# Redesigning a nanobody against a DUF7344 protein

The target is a DUF7344 domain-containing protein from Halomicroarcula laminariae.

Target sequence: MTDQAIGYGPLFSVLAHPRRRALVVLLAIAPEGSLDLATAAHVLAVLEDGSGVSTKQVRNVRTSLKRSHQAPLQTADIVEYGTSRLERGPRFGAAVRAIAHAAEKPQTQQ

Starting nanobody, numbered sequentially along the chain: QVQLVESGGGLVQAGGSLRLSCAASGSNLGSYITGWYRQAPGKQRELVAAIIGGVPIAYADSVKGRFTLSRDNAKNTVYLQMNSLKPEDTAVYYCNVVSDSEYWGQGTQVTVSS

In silico complex, binder last:
Amino acid sequence: MTDQAIGYGPLFSVLAHPRRRALVVLLAIAPEGSLDLATAAHVLAVLEDGSGVSTKQVRNVRTSLKRSHQAPLQTADIVEYGTSRLERGPRFGAAVRAIAHAAEKPQTQQ
Amino acid sequence: QVQLVESGGGLVQAGGSLRLSCAASGSNLGSYITGWYRQAPGKQRELVAAIIGGVPIAYADSVKGRFTLSRDNAKNTVYLQMNSLKPEDTAVYYCNVVSDSEYWGQGTQVTVSS
Repeated sequence: MTDQAIGYGPLFSVLAHPRRRALVVLLAIAPEGSLDLATAAHVLAVLEDGSGVSTKQVRNVRTSLKRSHQAPLQTADIVEYGTSRLERGPRFGAAVRAIAHAAEKPQTQQ
Repeated sequence: QVQLVESGGGLVQAGGSLRLSCAASGSNLGSYITGWYRQAPGKQRELVAAIIGGVPIAYADSVKGRFTLSRDNAKNTVYLQMNSLKPEDTAVYYCNVVSDSEYWGQGTQVTVSS
């Protein structure tokens, strides 16, 4: 079986990371359905650390988006990485539904 | 396949309030990110507020503390409560939902007179 047969297990595993969920949300609300990588890093840094983030904090997030998050998000077909822009991938909708579903079902304790 | 009907727009004096509604048919809004956007004449469309499931996730800086987003699951409707309205809030307001596909309403005019 090749990597083309990605089931729901990888989707849930990839989306366990809060930064990846936040990135999916940002791409959903982006006016063009795409987002420049530097902008994504800045917005994510603000969401995580509050207002007044330093240039270094933004750079650290941008590096992480490339080094830690790119492979999982691209392999799961959730996000497409271009040279400087992020786009919605073929399974972007499934990622949105998974996040929305989790936000609606707080009854599952622990 | 999803149809969105916006309502609640109109003319209001500065300081007043309006409640916009985005009612959906064809699918449950709980599976989508729902956003309110606005566009004034000659300006770019901008995000006003967004909600995923039942959780508000974003507000434009210009509306924080004045606008509140909520969802009524039973009515399959997302509301934008707009308080302390200002003339600069004058725009056509659009509802948008995103999941597998993206859907837009036709818009509702909000006019705030001074």

Every structure and every effect on binding below is computed by a model rather than measured.

## N28→I/G30→S/I33→V

Would N28→I/G30→S/I33→V make the complex more or less stable?

Prediction: Less stable, so the starting design remains the current lead.

All three changes sit in CDR1, the binder's first binding loop. Its I33 rests against target V25, A28 and V96, while the shorter valine keeps only A28. Binder position 30 just grazes the target, and position 28 makes no lasting contact. The contacts alone cannot tell us which change does the harm.

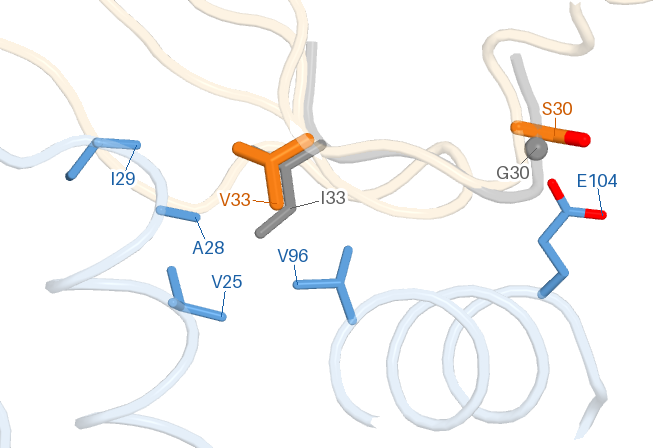
Binder I33→V and G30→S near target V25, A28, V96 and E104, with old side chains gray, new ones orange and target residues blue. Here and below, any dashes link polar atoms that lie close in one sampled model; some don't hold up in repeat predictions, and the text doesn't count them.

## G30→D/S99→A

Does G30→D/S99→A help or harm binding?

Prediction: It harms binding badly.

The model can no longer place the binder reliably. In the current lead, G30 brushes target E104, and S99 in CDR3 skims target F92, G93, V96 and R97. An aspartate might be repelled by E104, though the alanine could also contribute.

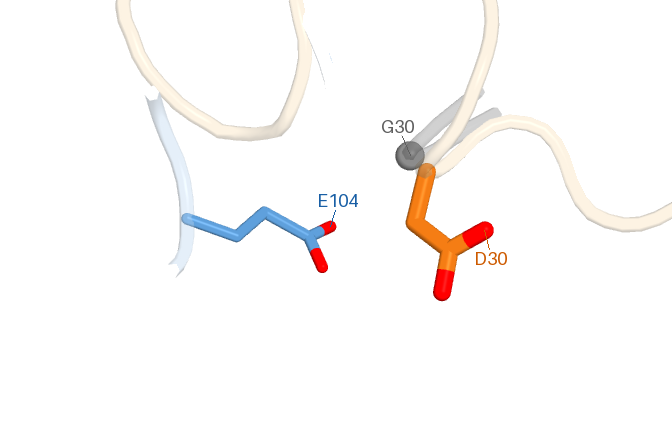
Binder G30→D beside target E104.

## G30→D/I33→L/I57→A

Is G30→D/I33→L/I57→A enhancing, neutral or detrimental for affinity?

Prediction: Strongly detrimental.

Again, no dependable complex emerges. Besides the acid at binder position 30, this candidate reshapes I33 and trims I57 in CDR2, both of which lean on target V25. Charge repulsion and lost hydrophobic packing are both plausible causes.

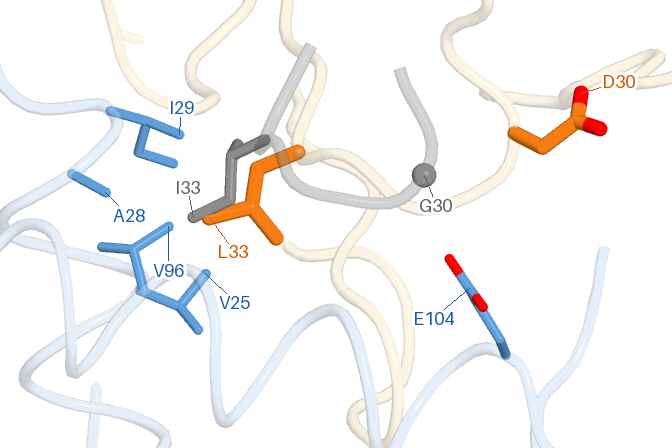
Binder I33→L and G30→D with target V25, A28, V96 and E104.

## G30→L/Y32→A

Does the G30→L/Y32→A candidate bind more strongly?

Prediction: No, it appears comparable, and the current lead stays.

Leucine at binder position 30 settles against target E104, which glycine only brushed. Alanine at 32 keeps tyrosine's faint contact with target V96 and A100. The aromatic ring may add little, or the two changes may offset each other.

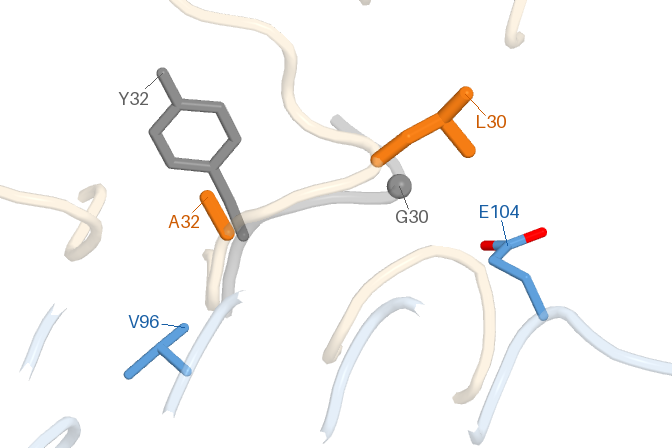
Binder G30→L and Y32→A near target V96 and E104.

## S31→D/S99→G

With S31→D/S99→G in the binder, is the complex more or less stable?

Prediction: More stable, and this becomes the current lead.

Binder D31 keeps serine's packing against target R97 and adds a hydrogen bond to target H101. An acidic side chain suits a spot lined by arginine and histidine. Meanwhile, binder G99 gives up a light touch on R97. The new bond is an attractive explanation, but either change could be responsible.

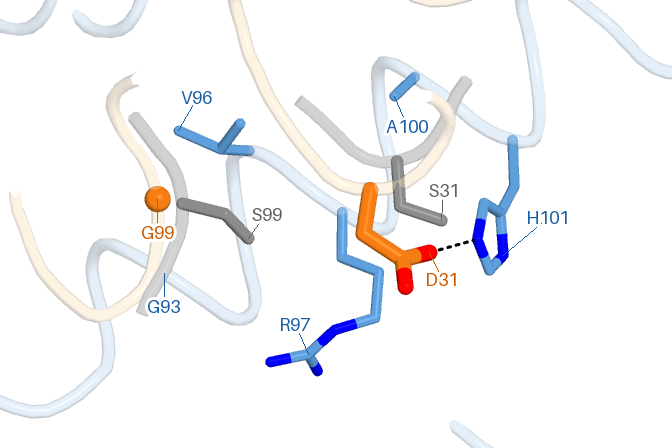
Binder S31→D and S99→G with target G93, V96, R97 and H101.

## D31→E/I33→K/G53→K

Put plainly, does D31→E/I33→K/G53→K help or harm?

Prediction: It harms binding severely.

The binder's position becomes uncertain. Lysine at 33 would bring a charge to the oily patch of target V25, A28 and V96, a likely penalty. The candidate also lengthens the acid that bonds to target H101 and puts a long side chain on CDR2's G53, close to target A100 and E104.

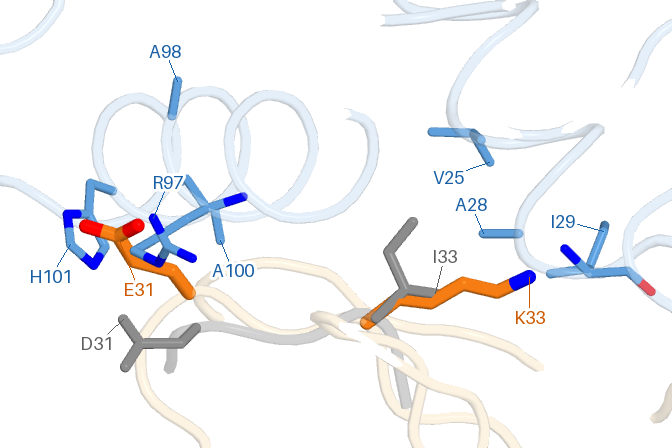
Binder I33→K and D31→E, laid onto the earlier design's pose, near target V25, A28, R97 and H101.

## Y32→F/I52→D

How should we classify Y32→F/I52→D: enhancing, neutral or detrimental?

Prediction: Detrimental, by a wide margin.

The model finds no convincing way to dock this candidate. Binder I52, in CDR2, normally lies against target I99 and A100, nonpolar residues that offer a carboxylate nothing in exchange for shedding water. That seems a likelier problem than removing a hydroxyl from the lightly engaged binder Y32.

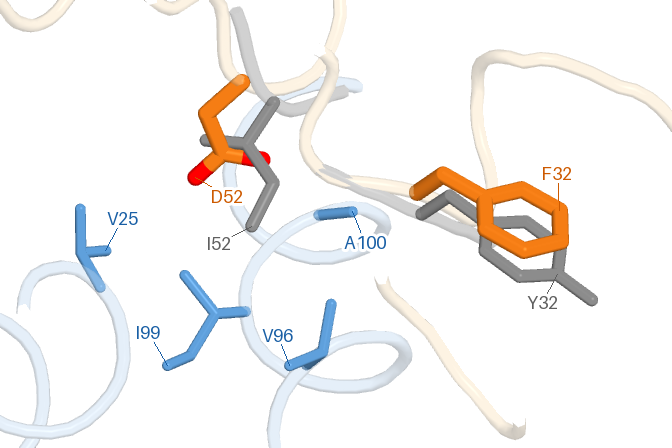
Binder I52→D and Y32→F with target V96, I99 and A100.

## I33→V/V55→I/Y103→F

Is I33→V/V55→I/Y103→F expected to bind more strongly?

Prediction: Yes, it appears to, and all three changes carry forward.

Binder V33 keeps target A28 but loses V25 and V96. In CDR2, I55 meets target A103 as valine did, perhaps covering it better with its extra carbon. Binder position 103 has no stable contact with either ring. The contacts don't explain the gain, but valine at 33 is evidently tolerated in this combination.

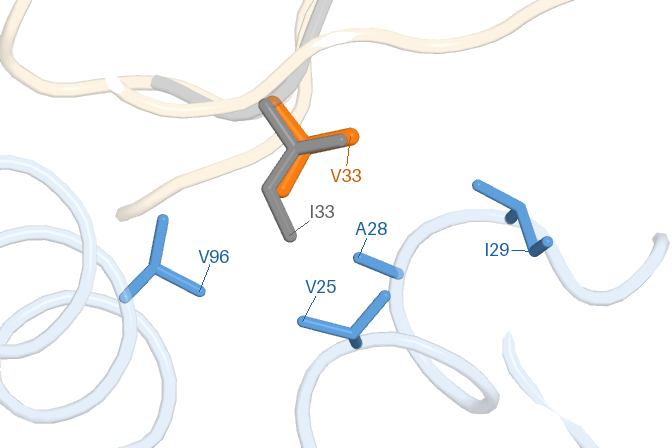
Binder I33→V beside target V25, A28, I29 and V96.

## D31→P/Y32→Q

Would the complex be more or less stable with D31→P/Y32→Q?

Prediction: Much less stable.

Binder P31 sits against target A100, H101 and E104, but loses aspartate's packing with R97 and its hydrogen bond to H101. Binder Q32 remains peripheral. Proline's side chain cannot form hydrogen bonds and restricts the backbone, so its new contacts may be a poor trade.

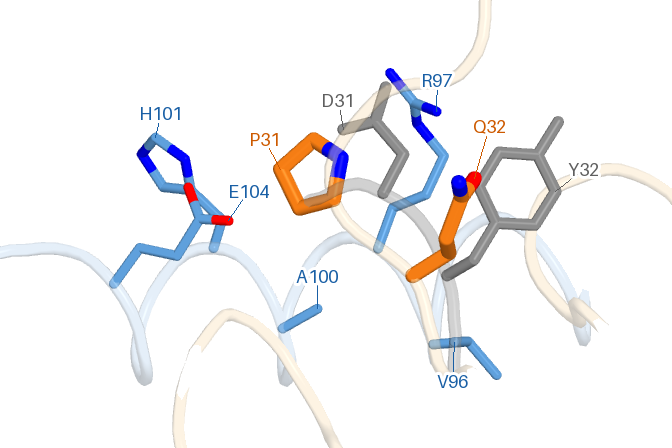
Binder D31→P and Y32→Q with target R97, A100, H101 and E104.

## D31→S/E102→D

Is binding helped or harmed by D31→S/E102→D?

Prediction: Harmed, and greatly.

Binder S31 still meets target R97, but the hydrogen bond to target H101 disappears. In CDR3, the shorter D102 preserves the salt bridge to target R88, while binder V98 loses its contact with that arginine. Either loss could matter, and keeping a salt bridge does not guarantee keeping the packing around it.

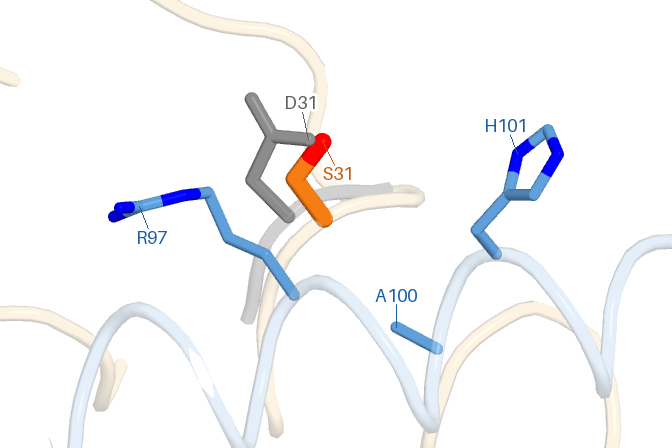
Binder D31→S near target R97, A100 and H101.

## Y32→F/A50→P/I52→F

Is the effect of Y32→F/A50→P/I52→F enhancing, neutral or detrimental?

Prediction: Highly detrimental.

No trustworthy arrangement of the two proteins appears. Phenylalanine keeps binder position 52 hydrophobic but may be too bulky against target I99 and A100. Binder A50 only skims target I29, yet proline there could distort the strand leading into the CDR2 loop.

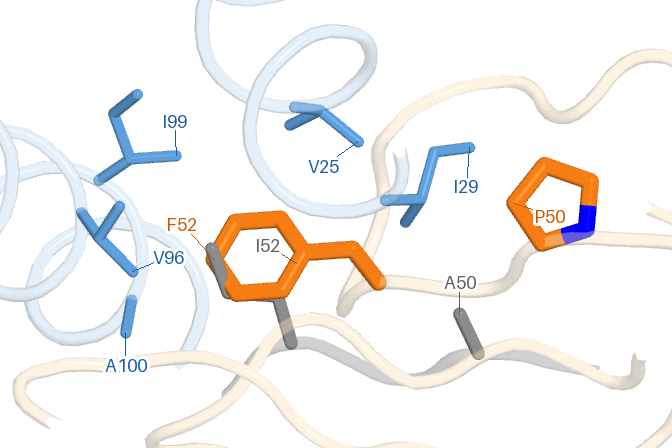
Binder I52→F and A50→P with target I29, I99 and A100.

## G53→E/G99→S/D100→I

Does G53→E/G99→S/D100→I give a stronger binder?

Prediction: No, it appears far weaker.

The modelled complex is too uncertain to read contacts from. Isoleucine cannot make binder D100's salt bridge to target R97, and glutamate at binder position 53 would bring negative charge near target E104. Serine also returns at binder position 99, so the blame cannot be assigned.

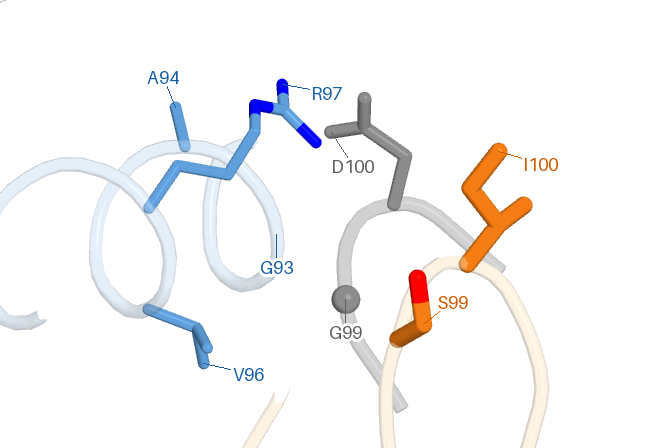
Binder D100→I and G99→S near target G93, V96 and R97.

## G30→N/I52→W

If G30→N/I52→W goes in, does the complex become more or less stable?

Prediction: Far less stable.

The binder finds no settled position. Tryptophan at 52 probably overfills the space beside target I99 and A100, though asparagine at binder position 30, near target H101 and E104, may play a part.

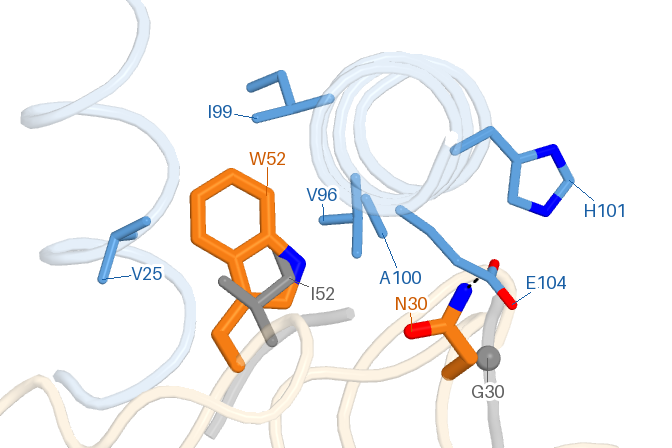
Binder I52→W and G30→N with target I99, A100, H101 and E104.

## N28→T/S101→G

Does N28→T/S101→G help or harm the binder?

Prediction: It helps, giving a new current lead.

Neither binder position, 28 in CDR1 or 101 in CDR3, holds a contact with the target before or after. Binder D100 even loses its salt bridge to target R97. The contacts leave the improvement unexplained, although a shift in loop shape is possible.

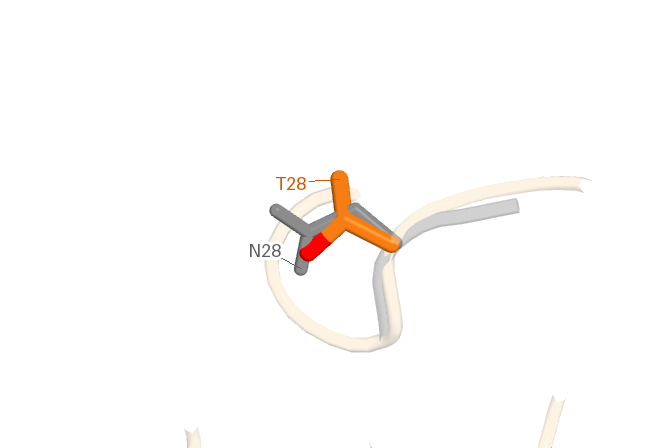
Binder N28→T, with no target residue close enough to draw.

## G99→S/E102→S

For affinity, is G99→S/E102→S enhancing, neutral or detrimental?

Prediction: Very detrimental.

Serine at binder position 102 loses the salt bridge to target R88 and makes no lasting contact in its place. Binder S99 brushes target R97 again, and binder D100 regains its bridge to that residue. This suggests the R88 bridge is the more valuable one, although losing glycine at 99 may also cost something.

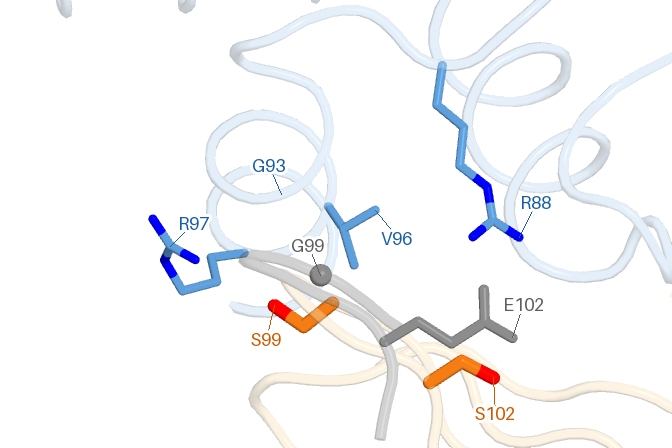
Binder G99→S and E102→S with target R88, G93, V96 and R97.

## G30→R/Y32→E/V98→T

Is the G30→R/Y32→E/V98→T candidate expected to bind more tightly?

Prediction: No, it appears to bind much more weakly.

Binder R30 lies against target E104 without forming a salt bridge, and binder E32 stays marginal. In CDR3, V98 touches both target A28 and R88, whereas threonine keeps only A28. Its hydroxyl may suit this spot poorly, though the two new charges could matter too. Binder D100's bridge to target R97 returns without rescuing the candidate.

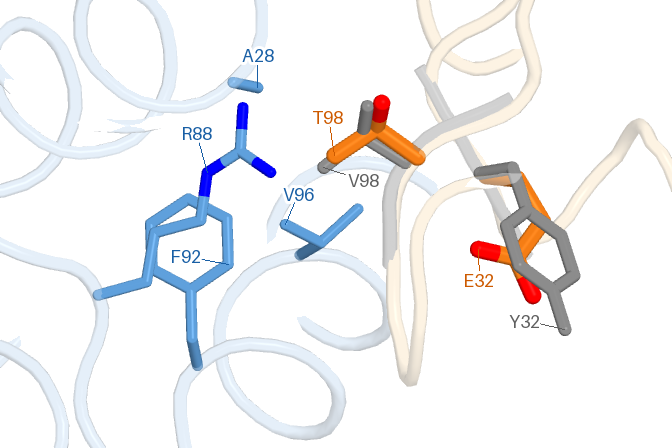
Binder V98→T and Y32→E near target A28, R88, F92 and V96.

## V33→F/V98→I

Would V33→F/V98→I leave the complex more or less stable?

Prediction: Much less stable, so the current lead stands.

Both larger side chains keep target A28 and find new partners: binder F33 reaches target I29, and binder I98 reaches target F92 and V96. However, I98 loses target R88, while binder D31 leaves target R97 and ends up near the like charge of target E104. The added bulk may push the binder out of alignment.

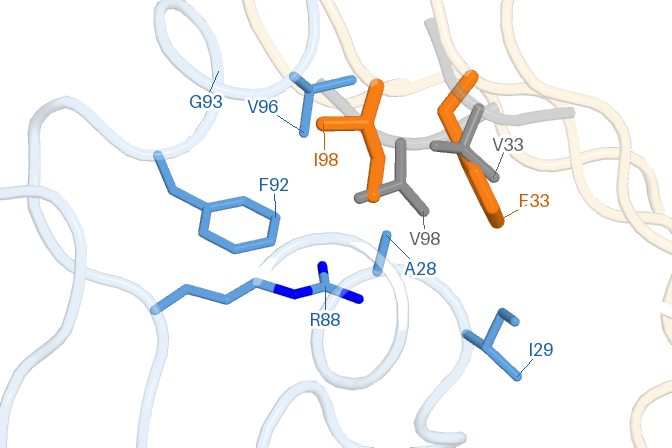
Binder V98→I and V33→F with target A28, I29, R88, F92 and V96.

## The final design

The best design is the N28→T/S101→G candidate, which carries N28→T/S31→D/I33→V/V55→I/S99→G/S101→G/Y103→F in total. It is predicted to bind far better than the starting nanobody, and its interface is modelled with confidence.

Final sequence: QVQLVESGGGLVQAGGSLRLSCAASGSTLGDYVTGWYRQAPGKQRELVAAIIGGIPIAYADSVKGRFTLSRDNAKNTVYLQMNSLKPEDTAVYYCNVVGDGEFWGQGTQVTVSS

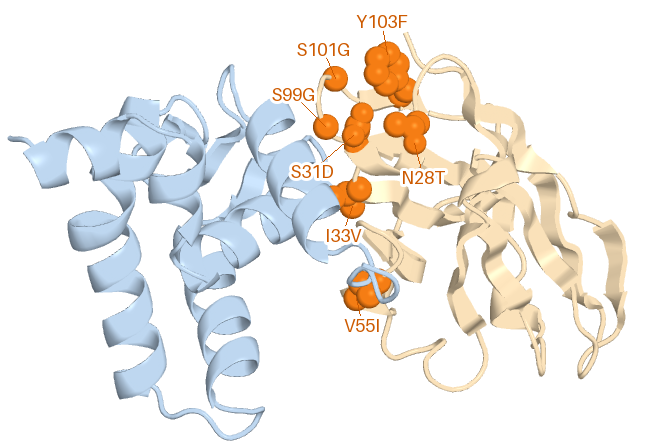
The whole final complex, with the target pale blue, the binder pale orange and side chains that differ from the start as orange spheres.

## What this target wants from a binder

The predictions favor modest aliphatic side chains against the target's helices. Binder V33 and V98 cover target A28, binder I52 meets target I99 and A100, and binder L47, I55 and I57 meet target I29, A103 and V25, respectively. Position 33 accommodates valine or isoleucine, while every candidate that replaces I52 or V98 fares far worse.

Around that core, they favor well-matched polar partners: binder D31 beside target R97 and H101, and binder E102 paired with target R88. In the binder's framework, Y37 hydrogen-bonds to the backbone of target I29 and R71 pairs with target E104, though no candidate tests either. Binder D100's salt bridge appears dispensable, and glycines at binder positions 99 and 101 each accompany a predicted gain.

The predictions argue against charges or aromatic rings at binder positions 33 and 52, acids at 30 or 53 near target E104, and prolines at 31 or 50. Since the changes always come in groups, these preferences are inferences, but together they suggest that fit and charge matching count for more here than simply touching more of the target.